# Mutation by Mutation: A 94-Residue Minibinder Against a Serralysin C-Terminal Domain-Containing Protein

The target is the Peptidase M10 serralysin C-terminal domain-containing protein from Sphingomonas sp. NBWT7; the sequence shown may be one domain of it.

Target sequence: MNGGSGNDTLLSSSGGGITRGGDGNDTIRGYGLVLGDAGSDTFVYDATSSYSGATIGDFTRGEDKMDLSALDIDYNNLSFIRAENYLVVFVVDDAGNYTGQGFAAKDVPFLLESDFLF

Starting minibinder, the first template: QTIRERNLRRLAELYGEENAREILAENPNAVVPKFAANLSAEEVLRLAFELHRKSGGALFVDVRDQPVTEKRVLEIKKKYKVDRRRVQISIPPQ

Modelled complex:
């Protein structure tokens, strides 16, 4: 699925395809591999995503945002494991237990509170 | 050497100097432990989690020099009663 030029809103289906925002400032909901391409893009993770949710292939800190507002959490509910060029993000409830929700970002060594929308 | 200067140096080893400054700006009370080379990944993580619990600051721990997998890290996290919130762990390539 490709958004092309312009500021697009994309919703990918489950099942592992590639979703691209293309040029422009895009809002992308997805499973599988998700690419914002050029522009300041917003990647949305909704409450129904599984552990094998989106892998964001080209997140750019300072330009793109991770929108977790649908989860009713804040940055304190996140935990991270970095291996080589992948950062795996885990959601943690207020008791410190994993919820099973999460996603991955390629070529991103860390994420800070400012990288998210809550 | 101050705590901030030590944390900046340790974060720079993990992320580079510019990124380390950004991390400390958002996390001035960060916990960035460094342990003796003879400790296992499990011992390092256990001690790091204890410091995290006591301080309450965001934890950044480097175990890239250990033969540890993501699966093993998750097992270690499950084994101990740890606060998993605001924890960033760097492990070696898989």

All structures and binding effects described here were computed with a predictive model; none was measured.

## Strand 2 of the binder and the nearby loops

The first mutant carried p.Ser90Trp. Ser90 sat in the binder's second strand, where its small side chain packed on Arg82 of the target. The mutation was predicted to be strongly deleterious, so the template stayed as it was. The model could not place Trp90 with confidence. A likely reason is size: tryptophan is far bulkier than serine, and the space beside Arg82 may not admit it.

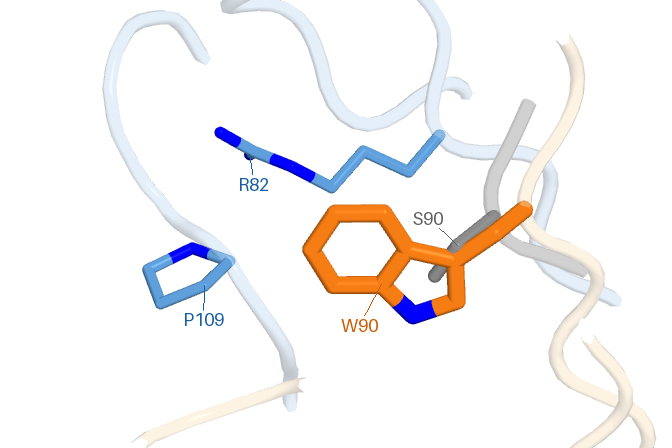
Close-up of p.Ser90Trp, with the old side chain in gray, the new one in orange, and the target's Arg82 and Pro109 in blue. Each close-up shows one of several predicted models, with close polar atoms joined by dashes; the discussion ignores those that don't recur across predictions.

The next mutant combined p.Gln88Met and p.Gln94His. Gln88, also in strand 2, hydrogen-bonded to the target's Tyr75 and to the backbone of Leu111, and packed on Phe80. Gln94, near the binder's end, made only slight contact with Ala83. Together the mutations were predicted to be neutral, and neither was kept. Met88 packed on Phe80 and Phe110 but made no hydrogen bonds, while His94 held no lasting contact. Added nonpolar packing may have offset the lost polar contacts.

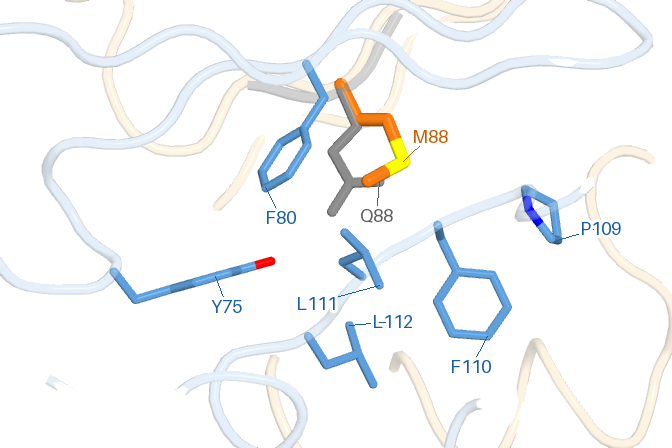
Close-up of p.Gln88Met, with the target's Tyr75, Phe80, Pro109, Phe110, Leu111 and Leu112.

The p.Pro93Val mutant changed a loop residue just past strand 2. Pro93 packed on the target's Glu84. The predicted effect was negative, and the template kept its proline. Val93 still packed on Glu84, so the contacts do not explain the loss.

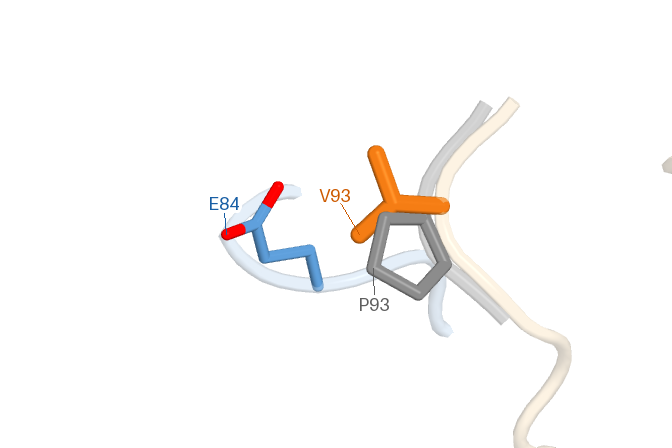
Close-up of p.Pro93Val beside the target's Glu84.

Two neighbors in strand 2 changed together in the next mutant, p.Gln88Trp with p.Ile89Leu. Gln88 had the contacts already described, while the backbone of Ile89 hydrogen-bonded with the backbones of Phe80 and Arg82, joining the binder's strand to one of the target's. The pair was predicted to be strongly deleterious and was not carried forward. Neither new side chain could be placed reliably. The bulk of Trp88 is a plausible cause, but the two mutations were not tested apart.

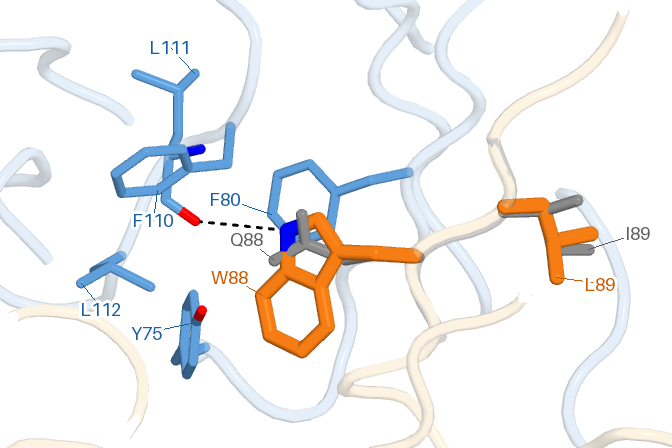
Close-up of p.Gln88Trp and p.Ile89Leu, with the target's Tyr75, Phe80, Phe110, Leu111 and Leu112.

In the p.Arg64Glu mutant, the change lay in a binder loop. Arg64 sat close to the target's Arg82, placing two positive charges near each other. The mutation reversed the binder's charge, and its predicted effect was negative; Arg64 remained in the template. Glu64 formed no steady contact with the target, so it gained no salt bridge to Arg82. Elsewhere, the binder's Arg86 gained a salt bridge with Glu113, but Lys77 lost its hydrogen bond to Tyr98 and Arg84 its packing on that residue. Those losses may have outweighed the gain.

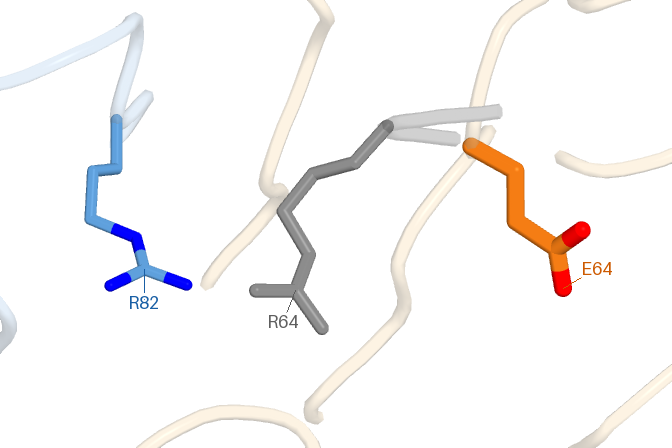
Close-up of p.Arg64Glu near the target's Arg82.

The p.Ile91Asn mutant altered the end of strand 2. Ile91 packed on Ile81 and Ala83 of the target, and its backbone hydrogen-bonded with that of Arg82. The mutation was predicted to be deleterious and was left out of the template. Asn91 kept the backbone pairing, and its side chain added a hydrogen bond to the backbone of Arg82, but the packing on Ile81 and Ala83 disappeared. The likely reason is polarity: asparagine is a poor substitute for isoleucine against nonpolar neighbors.

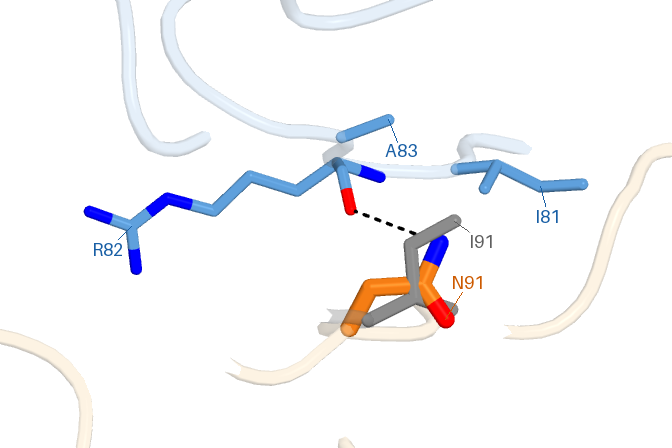
Close-up of p.Ile91Asn, with the target's Ile81, Arg82 and Ala83.

## Helices 1 and 2

The p.Tyr15Trp mutant exchanged one aromatic residue for another in the binder's first helix. Tyr15 packed on Arg82, Pro109 and Phe110 of the target. The mutation was predicted to be strongly deleterious, and the template retained Tyr15. Trp15 had no dependable placement in the model. Since both residues are aromatic, the larger size of tryptophan is the more likely problem.

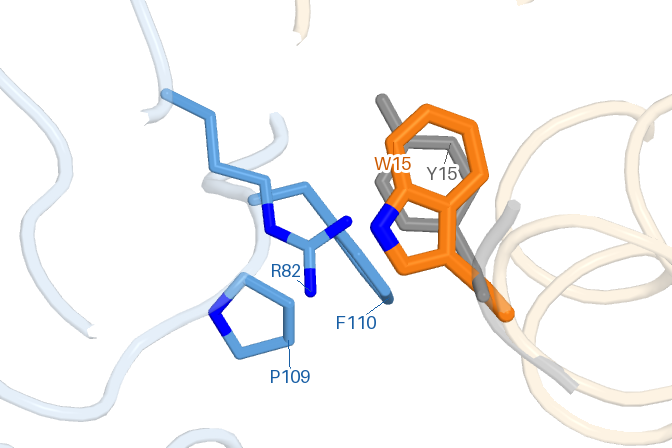
Close-up of p.Tyr15Trp, with the target's Arg82, Pro109 and Phe110.

In helix 2, the p.Glu22Leu mutant replaced a charged residue with a nonpolar one. Glu22 formed a salt bridge with Arg61 in a target loop. The mutation was predicted to be beneficial, and the mutant became the new template, carrying Leu22. The salt bridge was gone, and Leu22 made only light contact with Arg61 and Leu112. These contacts do not fully account for the gain, though a nonpolar side chain may suit the vicinity of Leu112 better than a charged one.

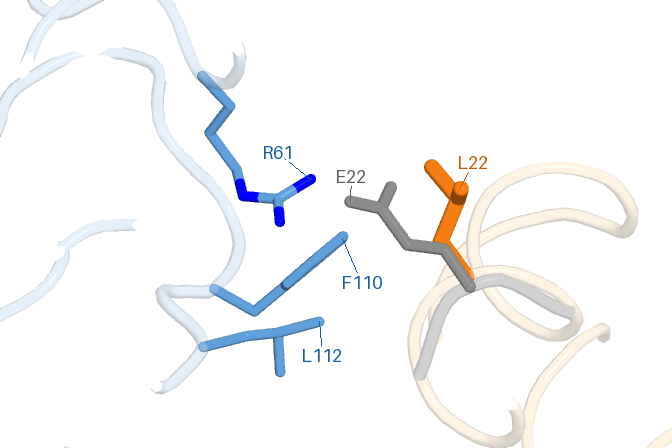
Close-up of p.Glu22Leu, with the target's Arg61, Phe110 and Leu112.

## Strand 2 and helix 4

The next mutant carried p.Gln88Met alone, now with Leu22 in the template. Gln88 still hydrogen-bonded to Tyr75 and to the backbone of Leu111, and packed on Phe80. This time the mutation was predicted to be strongly deleterious, and Gln88 stayed. Met88 packed on Phe80 and Phe110, just as it had alongside His94. Here, however, other binder residues lost packing: Ile23 on Leu112, Glu70 on Ile81, and Leu74 on Tyr98. Why the same mutation fared so differently is unclear, because both the template and the accompanying mutation differed.

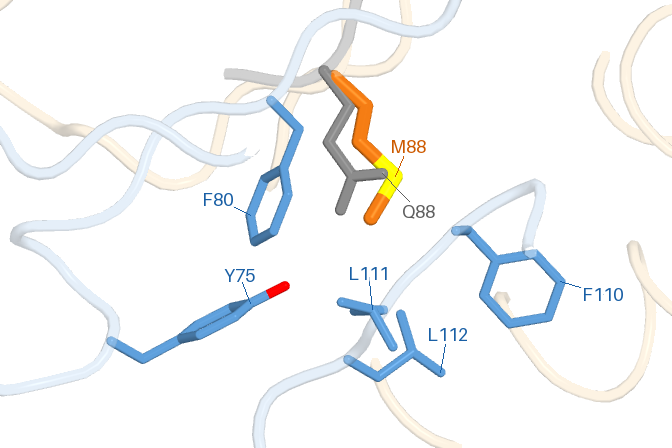
Close-up of p.Gln88Met alone, with the target's Tyr75, Phe80, Phe110, Leu111 and Leu112.

Another double mutant joined p.Val73Ser in helix 4 with p.Pro92Ala in the loop after strand 2. Val73 packed on the target's Ile81, and Pro92 touched Ala83 slightly. The combination was predicted to be strongly deleterious, leaving the template unchanged. Ser73 made only marginal contact with Ile81, while Ala92 touched Ala83 much as proline had. Ser90 gained packing on Arg82, but Lys77 and Arg84 lost contacts with Tyr98, and Arg84 lost a hydrogen bond to the backbone of Gly96. Serine's smaller, more polar side chain may have contributed, but neither mutation can be blamed alone.

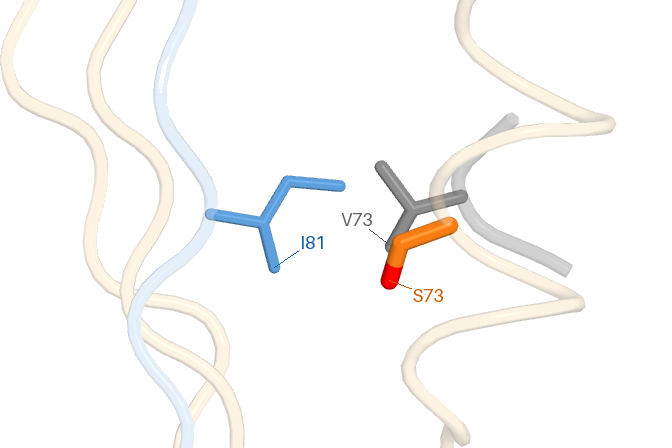
Close-up of p.Val73Ser beside the target's Ile81.

The following mutant paired p.Arg53Lys in helix 3 with p.Ser90Asp in strand 2. Arg53 had no steady contact with the target, and Ser90 touched Arg82 only lightly. The pair was predicted to be beneficial, and both mutations entered the template. Lys53 also stayed clear of the target, whereas Asp90 packed on Arg82 and formed a salt bridge with it. Opposite charges make Asp90 the likelier contributor, though the mutations were not separated. The gain came despite the loss of contacts to Arg82 from Leu14 and Tyr15.

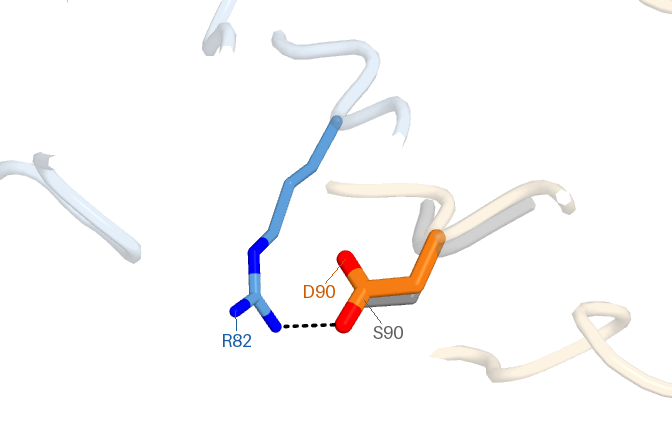
Close-up of p.Ser90Asp beside the target's Arg82.

In helix 4, the p.Lys77Leu mutant replaced a positive charge with a nonpolar side chain. Lys77 hydrogen-bonded to the target's Ser79 and Tyr98. The mutation was predicted to be beneficial, and Leu77 joined the template. Leu77 itself formed no steady contact, and packing by Ile23, Val73 and Leu74 was reduced. In the nearby loop, Arg84 gained hydrogen bonds to Ser79 and to the backbone of Gly96, and Arg85 gained one to the backbone of Asp94. These new polar contacts may have compensated, but the contacts alone do not settle the reason.

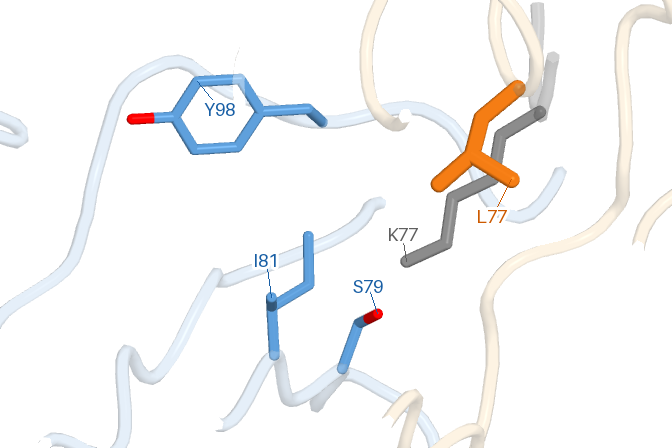
Close-up of p.Lys77Leu, with the target's Ser79, Ile81 and Tyr98.

The next mutant combined p.Leu14Gln in helix 1 with p.Val87Tyr in strand 2. Leu14 only grazed Arg82, and the backbone of Val87 hydrogen-bonded with that of Phe80. Together they were predicted to be strongly deleterious, so neither was adopted. Tyr87 kept the backbone bond, packed on Ser79 and hydrogen-bonded to Tyr98; Gln14 touched Arg82 as lightly as before. Meanwhile, Arg84 lost its hydrogen bond to Ser79, and Arg85 its packing on Asp94 and Gly96. The larger Tyr87 may have disturbed those arginines, but the double mutant cannot show which change mattered.

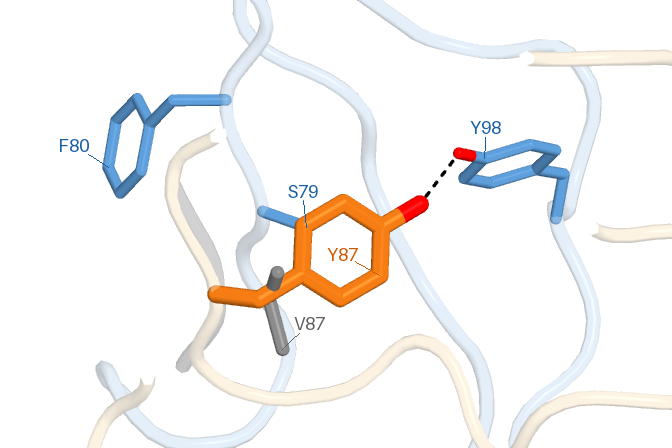
Close-up of p.Val87Tyr, with the target's Ser79, Phe80 and Tyr98.

## The helical face

The p.Glu26Tyr mutant changed helix 2 where it met the end of the target. Glu26 packed on Leu112 and Ser114, and hydrogen-bonded to the Ser114 side chain and to the backbones of Glu113 and Ser114. The mutation was predicted to be neutral, and Glu26 was retained. Tyr26 kept the packing and the bond to the Ser114 side chain but lost those to the backbone. Tyrosine can both pack and hydrogen-bond, which may explain why so little changed.

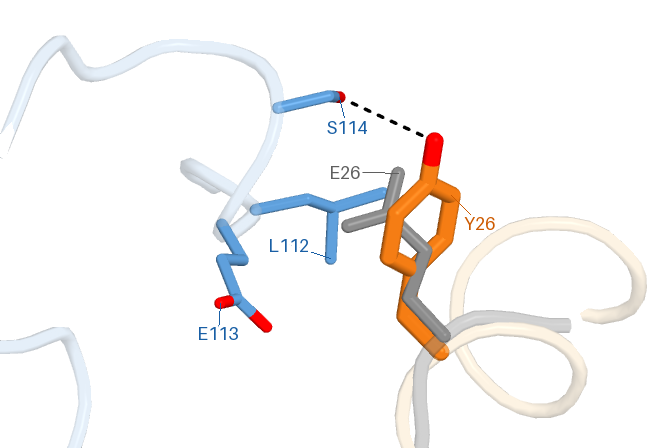
Close-up of p.Glu26Tyr, with the target's Leu112, Glu113 and Ser114.

In the p.Leu74Tyr mutant, the altered residue lay in helix 4. Leu74 packed on Ile81 and Phe90 of the target. The predicted effect was neutral, and the template kept leucine. Tyr74 packed on the same two residues, although Arg84 lost its hydrogen bond to Ser79. An aromatic ring can also pack against nonpolar neighbors, which fits the result.

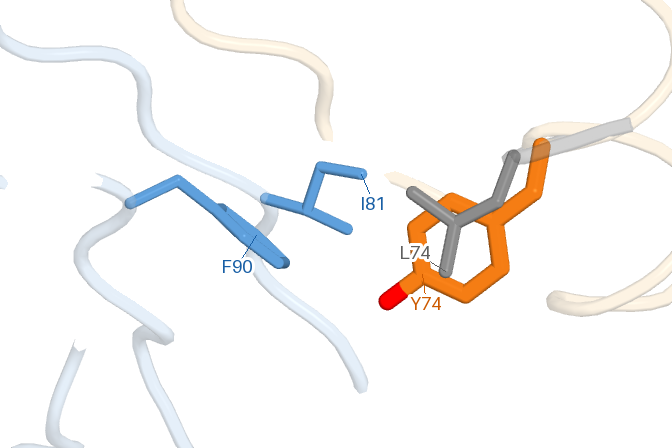
Close-up of p.Leu74Tyr, with the target's Ile81 and Phe90.

The p.Asn19Asp mutant introduced a negative charge in helix 2. Asn19 packed on the target's Phe110. Predicted binding was essentially unchanged, and Asn19 stayed in the template. Asp19 packed on Phe110 too, as expected for a side chain of similar size. Tyr15 gained packing on Pro109, while Gln88 lost its packing on Phe110.

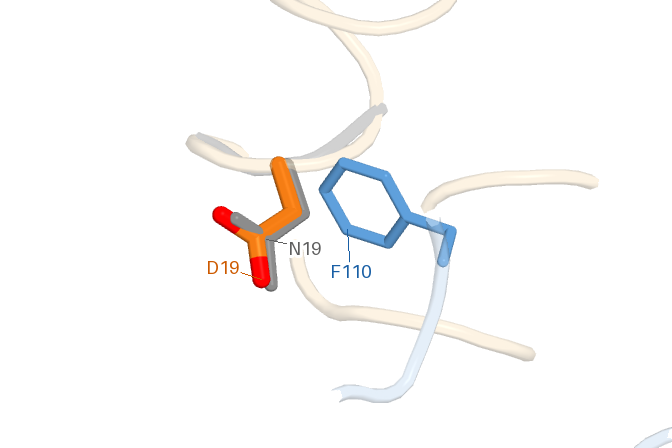
Close-up of p.Asn19Asp beside the target's Phe110.

The p.Leu22Met mutant swapped one nonpolar residue for another in helix 2. Leu22 had slight contact with Arg61 and Leu112. The mutation was predicted to be neutral, and Leu22 remained. Met22 made the same slight contacts, consistent with the similar polarity of the two residues.

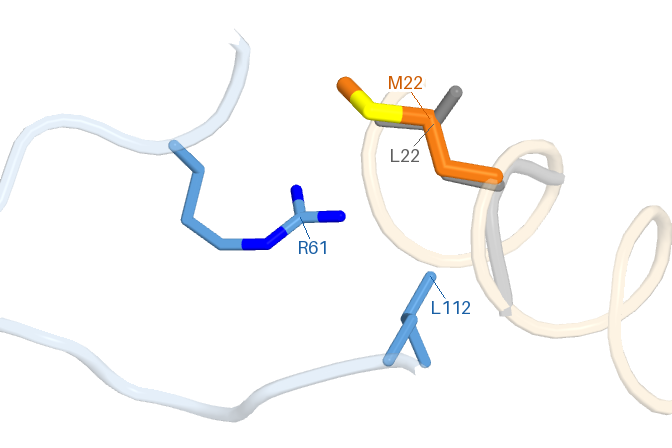
Close-up of p.Leu22Met, with the target's Arg61 and Leu112.

## The complete complex

The best design was therefore the template carrying p.Glu22Leu, p.Arg53Lys, p.Lys77Leu and p.Ser90Asp. It was predicted to bind far better than the starting minibinder, with a confidently modelled interface.

Final sequence: QTIRERNLRRLAELYGEENARLILAENPNAVVPKFAANLSAEEVLRLAFELHKKSGGALFVDVRDQPVTEKRVLEILKKYKVDRRRVQIDIPPQ

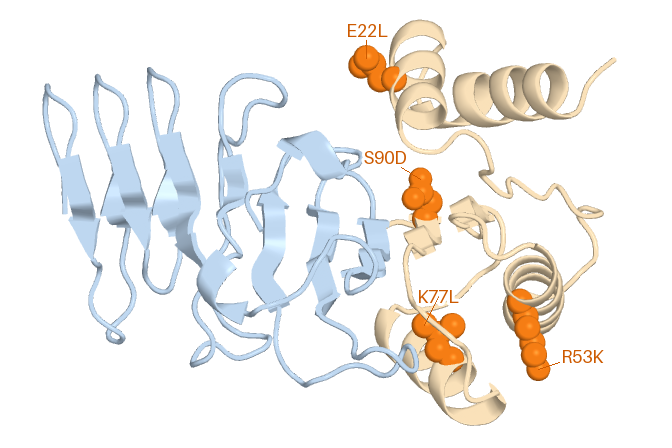
The whole final complex, with the target in pale blue, the binder in pale orange, and the side chains that differ from the start as orange spheres.

## What this target wants from a binder

The predictions favor a strand that pairs with the target's backbone at Phe80 and Arg82, flanked by side chains matched to their neighbors. At position 91, that meant nonpolar isoleucine rather than asparagine. At position 90, a compact acid facing Arg82 looked favorable, though it was tested only alongside p.Arg53Lys; tryptophan there did not. Negative charge was not enough by itself, since Glu64 never engaged Arg82.

On the helices, Tyr15 was preferred to tryptophan. Position 22 favored leucine over glutamate and accepted methionine equally well. Position 77 favored leucine over lysine, for reasons the contacts leave open. Positions 19, 26 and 74 tolerated the single changes tried, each of which kept the main packing.

Gln88 was the safest choice at its position: methionine was neutral in one setting and strongly deleterious in another, and tryptophan failed alongside a second mutation. Proline was preferred to valine at position 93. The double mutants at 14 with 87, and at 73 with 92, advise against those pairs without identifying the culprit. Arg84, Arg85 and Arg86 contacted the target's loops and strand edge in the final model, but were never mutated, so their importance remains untested.

Above all, the predictions advise against forcing tryptophan into positions 15 or 90, and against judging a mutation by its contact count alone.